The binder here covers a mostly helical patch of exodeoxyribonuclease VIII from an unclassified member of the Caudoviricetes, the tailed phages; the sequence used may be one domain of the protein. The patch is greasy in the middle, with leucine, methionine, alanine and phenylalanine side chains, and more polar toward its edges, where lysine, glutamate, glutamine, asparagine and histidine appear. The binder is an 84-residue minibinder. Computed interface predictions, not measured affinities, decide every outcome below, and the structures are models too.

Target sequence: MDNFTDVMIDIETLSTEQDAAIISIAAVYFNPETGAIGDDFYTNVNLQSNINAGRNISASTLLWWMQQEKSAQEQVFSLNHTAPKLSDSLKLFIEFFKNDSLKVWGNGATFDMTILESAFKRCKLTTPWKFWNIRDVRTAVEMGQLLDFNPKKDMPFTGIRHNALDDSKHQAKYVSAIYQRINKVINKVNQ

Starting binder sequence: MDLSDLDFENLTAEELEAIEDKVAEEGEEIAIYIMAIKQIDDIDDRIEAFANLGKLFDLPEELQEVAEELEAVLAPRRRRRRRR

Computed backbone of the complex, before any changes:
Amino acid sequence: MDNFTDVMIDIETLSTEQDAAIISIAAVYFNPETGAIGDDFYTNVNLQSNINAGRNISASTLLWWMQQEKSAQEQVFSLNHTAPKLSDSLKLFIEFFKNDSLKVWGNGATFDMTILESAFKRCKLTTPWKFWNIRDVRTAVEMGQLLDFNPKKDMPFTGIRHNALDDSKHQAKYVSAIYQRINKVINKVNQ
Amino acid sequence: MDLSDLDFENLTAEELEAIEDKVAEEGEEIAIYIMAIKQIDDIDDRIEAFANLGKLFDLPEELQEVAEELEAVLAPRRRRRRRR
């Protein structure tokens, strides 16, 4: 039986500020000890509801979106009018969390978690994770580099490029590889 | 509003909004971009984002020409692009 202990989170936004408008939320369960990938979550987030909540939109981020592949643009924009409101999207996201002891990951955490925490606060909701359980993919990658191990670069990508869930699954897989390599080193030392 | 009568060097905020509203009628994805563009405070940045929509979508010729004219007005005032 797989025991899922961690959630990889990826959001898409229309700004890089802490109060950025959120247009999608992707997440996937994983266990870095075993490399197992579990249930996933995806929602678009209604843009008008972000505007009504005073969320930030920047010209530079919009111009960046206009330069992305059409499939990436369509995933977040083409059906936005039917997407749940910001507050409802966050409530659905809360229900994805099965307990309050899960570790949550961002790439980087200072982007994804800061923007999500601001949005939760704005909607008068409490995040479903404890702040001490926040983890950063970039720090895990650096720990792997100390062992001359870089699965971020070397691991083959599986799935569809520019799919938010497949991107999140890839991140979960290479973070797990780093954990497993570190554990092998630890087990060797404890022999 | 008659788009052929616009003075793009001296476009008013009211005229820009009317142009944006006409373009928003062209499709749902376009309308979402217009909704976001309307939130941009800096008028030159707002016009730049709007003009770039003309590069993304096959707009009716009249609206395509408006986007091209707005881009031409910005060329002397264009800021260097930054990392986001």

In the starting model, two binder helices and the loop after the first of them did the work. On helix 2, Glu28 lay against target His81, Glu29 paired with target Lys70, and Tyr33 sat on target Met66 and Phe77 while hydrogen bonding to target Gln73. Further along, Met35, Ala36 and Gln39 covered target residues between Leu47 and Leu62, and Ile40 followed in the loop. Helix 3 added Asp45, Glu48, Asn52, Leu53 and Leu56, which ran from target Ala59 to Met66. Each step below was tried on the parent, meaning the best design up to that point.

### Step 1: aspartate in place of Ile40

Ile40 sat in the loop after helix 2, against target Ala59 and Leu62. The change swapped a greasy side chain for a charged one. Predicted binding was strongly reduced, and the parent stayed as it was. The model no longer gave a trustworthy placement of the binder, so there are no new contacts to read. A likely reason is that a negative charge is poorly suited to a spot lined by alanine and leucine.

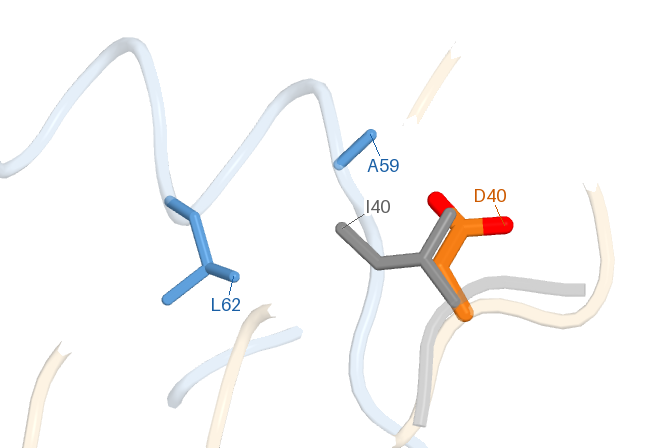
Aspartate (orange) in place of Ile40 (gray), laid onto the earlier design's pose, with target Ala59 and Leu62 in blue. These views use one predicted model apiece and draw its polar contacts as dashes; the text follows the consensus of the predictions, so the two can differ.

### Step 2: phenylalanine in place of Ala36

Ala36, on helix 2, touched target Ile57 and Leu62. Phenylalanine kept the position nonpolar but made it much larger. This too left predicted binding strongly reduced, so the parent was kept. The complex was again not placed with any confidence. Since greasiness was preserved, size is the natural suspect: there may be no room for an aromatic ring where the helix comes close to the target.

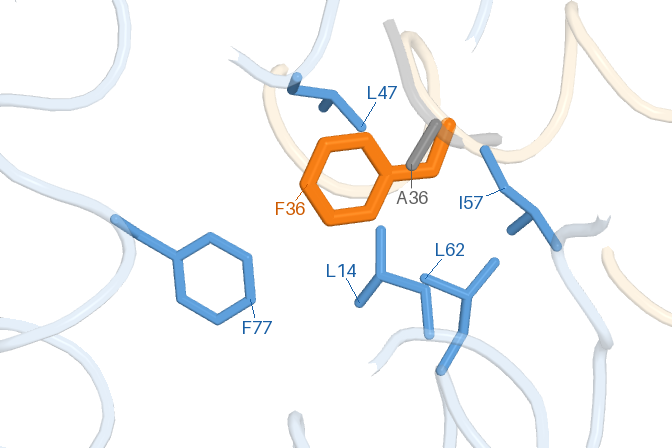
Phenylalanine in place of Ala36, with target Leu14, Leu47, Ile57, Leu62 and Phe77.

### Step 3: phenylalanine in place of Ala36, asparagine in place of Asp45

The Ala36 change came back with a partner. Asp45, at the helix 3 end of the interface, rested on target Ala59, and asparagine removed its charge at nearly the same size. Predicted binding was strongly reduced once more, and the parent did not change. Neither new side chain could be located reliably. The phenylalanine had done similar damage alone, so this pair says little about asparagine at position 45.

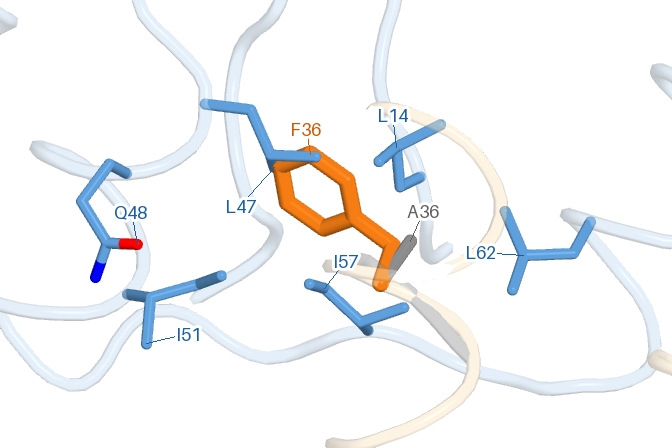
Phenylalanine in place of Ala36, laid onto the earlier design's pose, with target Leu14, Leu47, Gln48, Ile51, Ile57 and Leu62.

### Step 4: threonine in place of Ile32

Ile32, on helix 2, lay against target Phe77 and Asn80, one greasy neighbor and one polar. Threonine is a little smaller and carries a hydroxyl. Predicted binding was improved, and this design became the parent. Thr32 kept both neighbors and added target Leu47, while Ile40 gave up its contact with Leu62. Perhaps a side chain that is part methyl, part hydroxyl simply suits this mixed setting better than a purely greasy one.

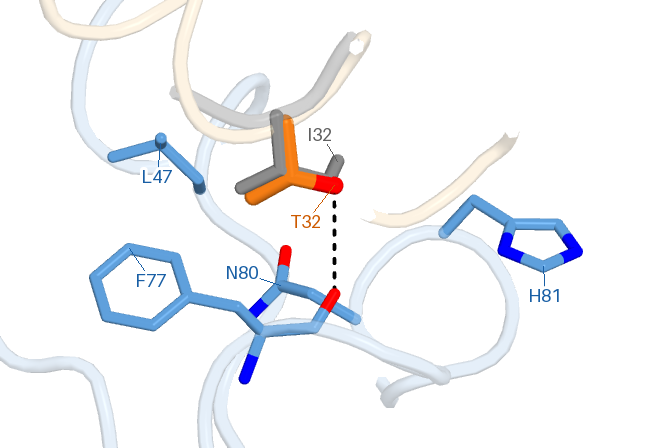
Threonine in place of Ile32, with target Leu47, Phe77, Asn80 and His81.

### Step 5: proline in place of Glu28

Glu28 sat near the start of the helix 2 contact region, against target His81. Proline removes the charge and, in general, fits poorly in the middle of a helix. Even so, predicted binding was essentially unchanged, and the parent was kept. Pro28 still touched His81. Nearby, Glu29 was no longer close to the like-charged target Glu74, and Asn52 lost target Leu63. The glutamate's charge apparently mattered little here.

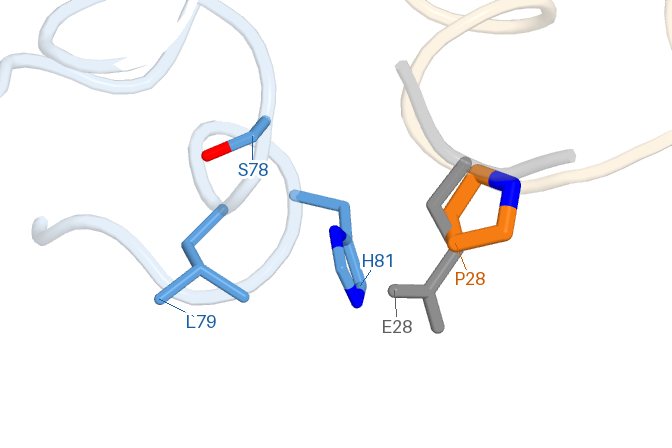
Proline in place of Glu28, with target Ser78, Leu79 and His81.

### Step 6: leucine in place of Met35, leucine in place of Phe50

Met35, on helix 2, spanned target Leu47, Gln48 and Ile51. Phe50, on helix 3, had no lasting contact with the target. Predicted binding was improved, and the double change became the new parent. Oddly, Leu35 kept only Gln48, and Leu50 still touched nothing steadily. On helix 3, Ala49 and Asn52 now reached target Met66, with Asn52 leaving Leu63. The contacts do not really explain the gain, and the two changes were never tested apart, so the credit cannot be divided.

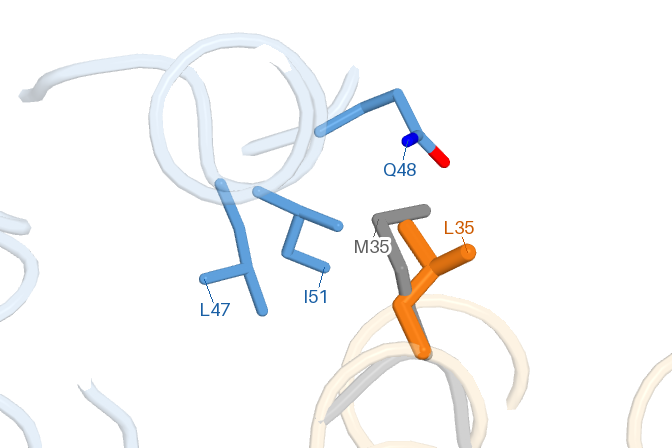
Leucine in place of Met35, with target Leu47, Gln48 and Ile51.

### Step 7: methionine in place of Glu29, valine in place of Ala49

In the current parent, Glu29 rested on target Phe77 and Ser78, and Ala49 on Met66. Both changes made the surface greasier. Predicted binding came out unchanged, so neither was carried forward. Contacts did grow: Met29 touched target Gln73, Glu74 and Phe77, and Val49 reached Ala59, Leu62, Leu63 and Met66. Thr32 also hydrogen bonded to the backbone of Phe77. Against that, Leu35 let go of Gln48. More contact did not buy a better prediction.

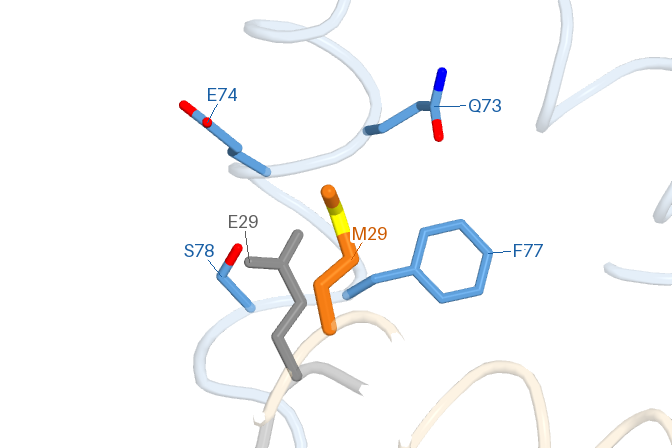
Methionine in place of Glu29, with target Gln73, Glu74, Phe77 and Ser78.

### Step 8: arginine in place of Glu29

The same glutamate, still on target Phe77 and Ser78, was now replaced by a side chain of opposite charge. Predicted binding was reduced, and the parent stayed. Arg29 touched target Lys70, Gln73 and Phe77 and hydrogen bonded to Gln73, but it also put a positive charge beside that of Lys70. This repulsion is a plausible cause, and it fits with uncharged methionine having been tolerated here alongside Val49. Ala49 and Asn52 lost Met66 as well.

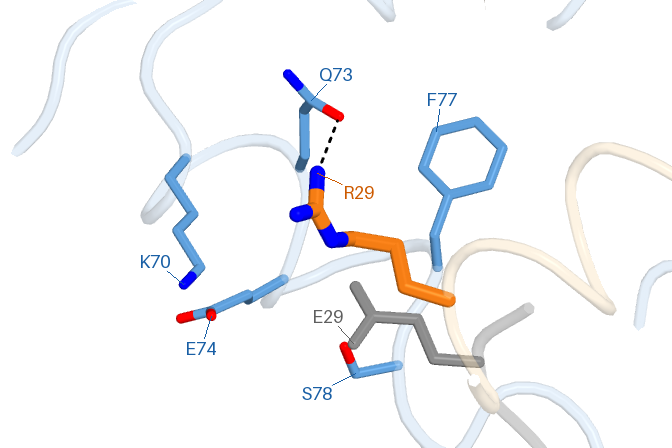
Arginine in place of Glu29, with target Lys70, Gln73, Glu74, Phe77 and Ser78.

### Step 9: tyrosine in place of Leu53, tyrosine in place of Leu56

Both leucines sat on helix 3 against target Met66, and the backbone of Leu56 also hydrogen bonded to Lys70. The tyrosines are bulkier and carry a hydroxyl. Predicted binding was strongly reduced, leaving the parent in place. Tyr53 lost its steady contact altogether, while Tyr56 touched Met66 and Gln67 without the backbone bond to Lys70. Ala49 and Asn52 came off Met66 too. The added bulk probably disturbed the fit of helix 3, though the pair does not show which tyrosine was worse.

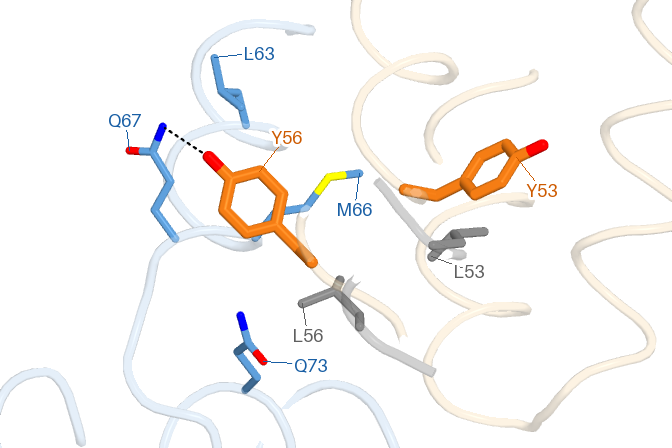
Tyrosines in place of Leu53 and Leu56, with target Leu63, Met66, Gln67 and Gln73.

### Step 10: leucine in place of Ile40

Back in the loop, Ile40 touched only target Ala59 in this parent. Leucine is the same size and just as greasy, with a different branching. Predicted binding was unchanged, and isoleucine was retained. Leu40 reached target Ile57 and Ser58 besides Ala59. Set against the aspartate tried earlier, this suggests the position wants a nonpolar side chain and is not fussy about its exact shape.

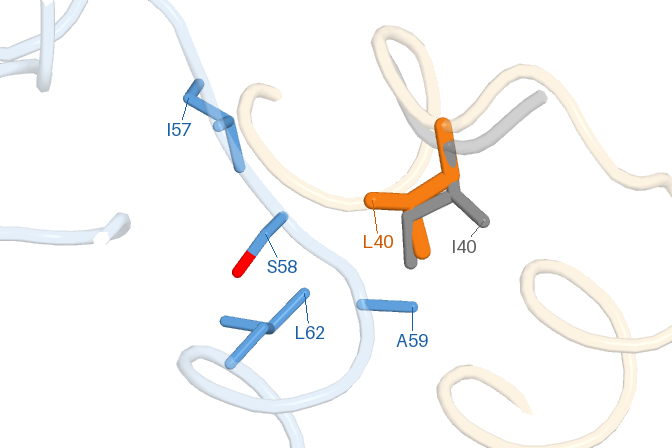
Leucine in place of Ile40, with target Ile57, Ser58, Ala59 and Leu62.

### Step 11: phenylalanine in place of Ala36

This change was tried again because the parent had moved on, now carrying Thr32, Leu35 and Leu50. Ala36 still touched target Ile57 and Leu62. Predicted binding was strongly reduced, as before, and alanine stayed. Once more the model offered no dependable position for the new ring. The altered surroundings had not made phenylalanine acceptable, which again points to its size.

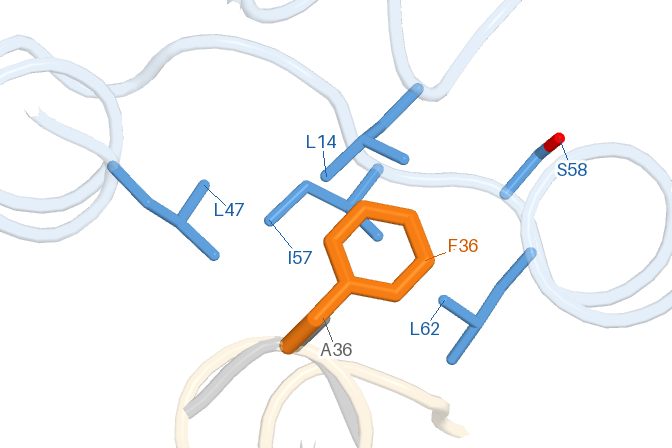
Phenylalanine in place of Ala36, laid onto the earlier design's pose, with target Leu14, Leu47, Ile57, Ser58 and Leu62.

### Step 12: phenylalanine in place of Tyr33, serine in place of Leu35

Tyr33 lay on target Met66 and Phe77 and hydrogen bonded to Gln73; Leu35 rested on Gln48. One change removed a hydroxyl, the other most of a greasy side chain. Predicted binding was reduced, and the parent held. Phe33 kept Met66 and Phe77 and added Leu62, but had no bond to Gln73. Ser35 made only slight contact with Leu47, Gln48 and Ile51. The lost hydrogen bond and the lost greasy bulk are both reasonable suspects, and nothing here separates them.

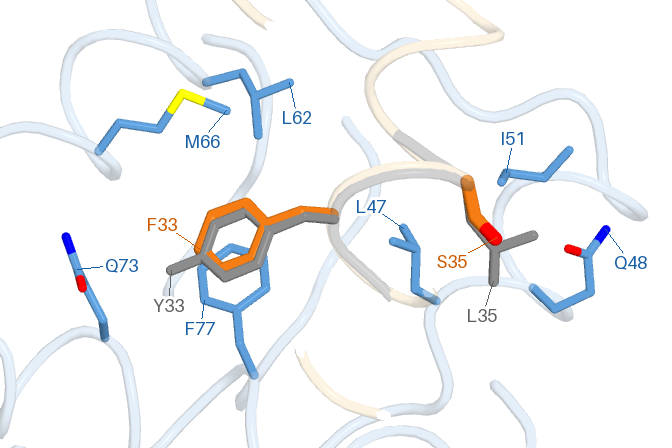
Phenylalanine in place of Tyr33 and serine in place of Leu35, with target Leu47, Gln48, Ile51, Leu62, Met66, Gln73 and Phe77.

### Step 13: phenylalanine in place of Asp45, glutamate in place of Leu56

Asp45 touched target Ala59. Leu56 sat on Met66, with its backbone bonded to Lys70. Predicted binding was strongly reduced, so the parent was unaltered. Phe45 actually gained ground, covering Ala59, Leu62 and Leu63, whereas Glu56 only grazed Met66 and Lys70 and the backbone bond was gone. A charged side chain facing methionine looks like the likelier problem, but the two changes came together.

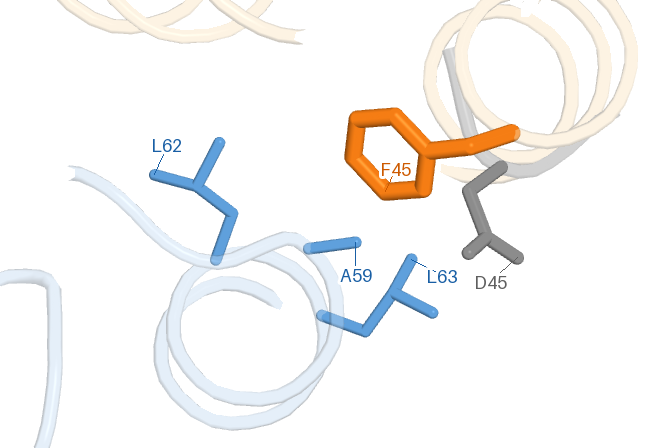
Phenylalanine in place of Asp45, with target Ala59, Leu62 and Leu63.

### Step 14: valine in place of Ile37, asparagine in place of Phe57

Neither original residue did much at the interface: Ile37, on helix 2, brushed target Leu62 and Met66, and Phe57, in a loop, brushed Lys70. Predicted binding was nonetheless strongly reduced, and the parent remained. Val37 sat on Leu62, and Asn57 had no steady contact. Leu35 lost Gln48, while Ala49 and Asn52 lost Met66. The direct contacts do not account for so large a drop, and the blame cannot be assigned to either change.

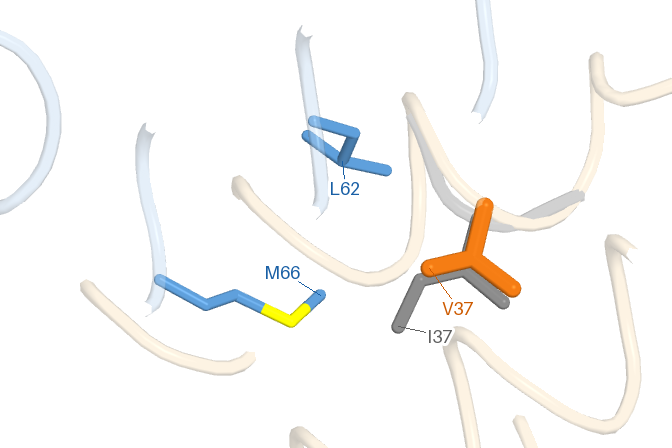
Valine in place of Ile37, with target Leu62 and Met66.

### Step 15: histidine in place of Glu28, tyrosine in place of Asp45

Glu28 still lay against target His81, and Asp45 against Ala59. Both replacements exchanged an acid for a ring. Predicted binding was unchanged, and the parent was kept. His28 held on to His81, and Tyr45 touched Leu63 as well as Ala59. Neither acid seems essential in the model, although a small gain from one change could be hiding a small loss from the other.

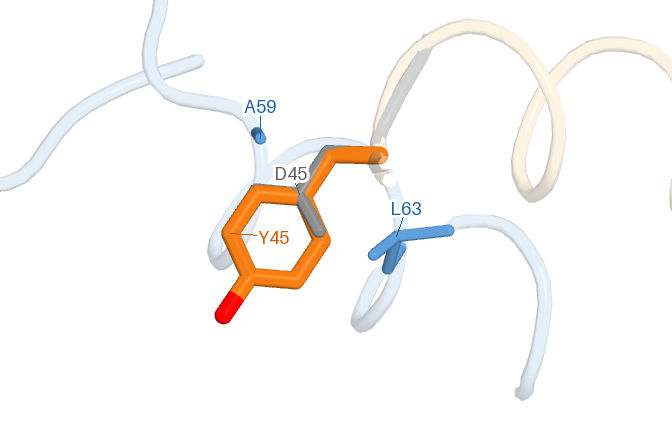
Tyrosine in place of Asp45, with target Ala59 and Leu63.

The best design overall was therefore the parent from step 6, which differs from the start by Thr32, Leu35 and Leu50. Its predicted binding was far better than the starting design's, with a confidently modeled interface.

Final binder sequence: MDLSDLDFENLTAEELEAIEDKVAEEGEEIATYILAIKQIDDIDDRIEALANLGKLFDLPEELQEVAEELEAVLAPRRRRRRRR

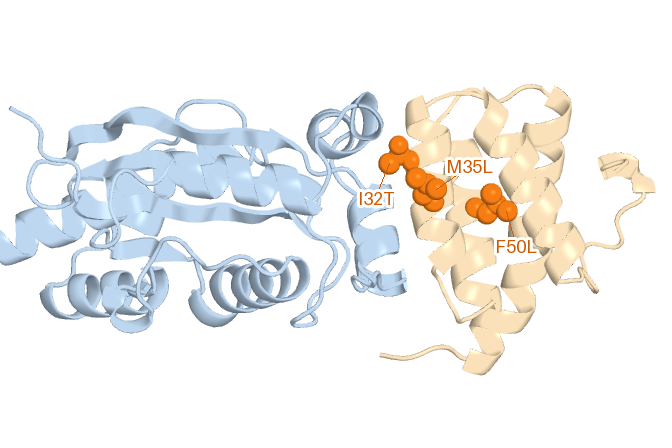
The whole final complex, with the target in pale blue, the binder in pale orange, and the side chains that differ from the start as orange spheres.

### What this target wants from a binder

The predictions favor a close-fitting, mainly nonpolar face, with polar groups where the target offers partners. Position 36 should stay small: alanine fits beside target Ile57 and Leu62, and phenylalanine failed in every background tried. Position 40 needs a greasy side chain near Ala59, with isoleucine and leucine equally acceptable and aspartate strongly disfavored. At position 32, threonine is preferred over isoleucine against Phe77 and Asn80.

Leucines at 53 and 56 suit target Met66. Replacing both with tyrosine was costly, and so was glutamate at 56 in a pair, so bulk and charge there are best avoided. Tyrosine at 33 and leucine at 35 are sensible to keep, though their separate worth is unproven, as is that of leucine at 50. The same caution covers Ile37 and Phe57, which touch little yet were costly to change together.

The edges are more forgiving. Position 28 accepted proline, and also histidine in a pair. Position 45 took tyrosine in that same pair. Position 29 accepted methionine alongside Val49, but arginine, close to target Lys70, is better avoided. Finally, extra contacts alone are a poor guide: several changes touched more of the target without any predicted benefit.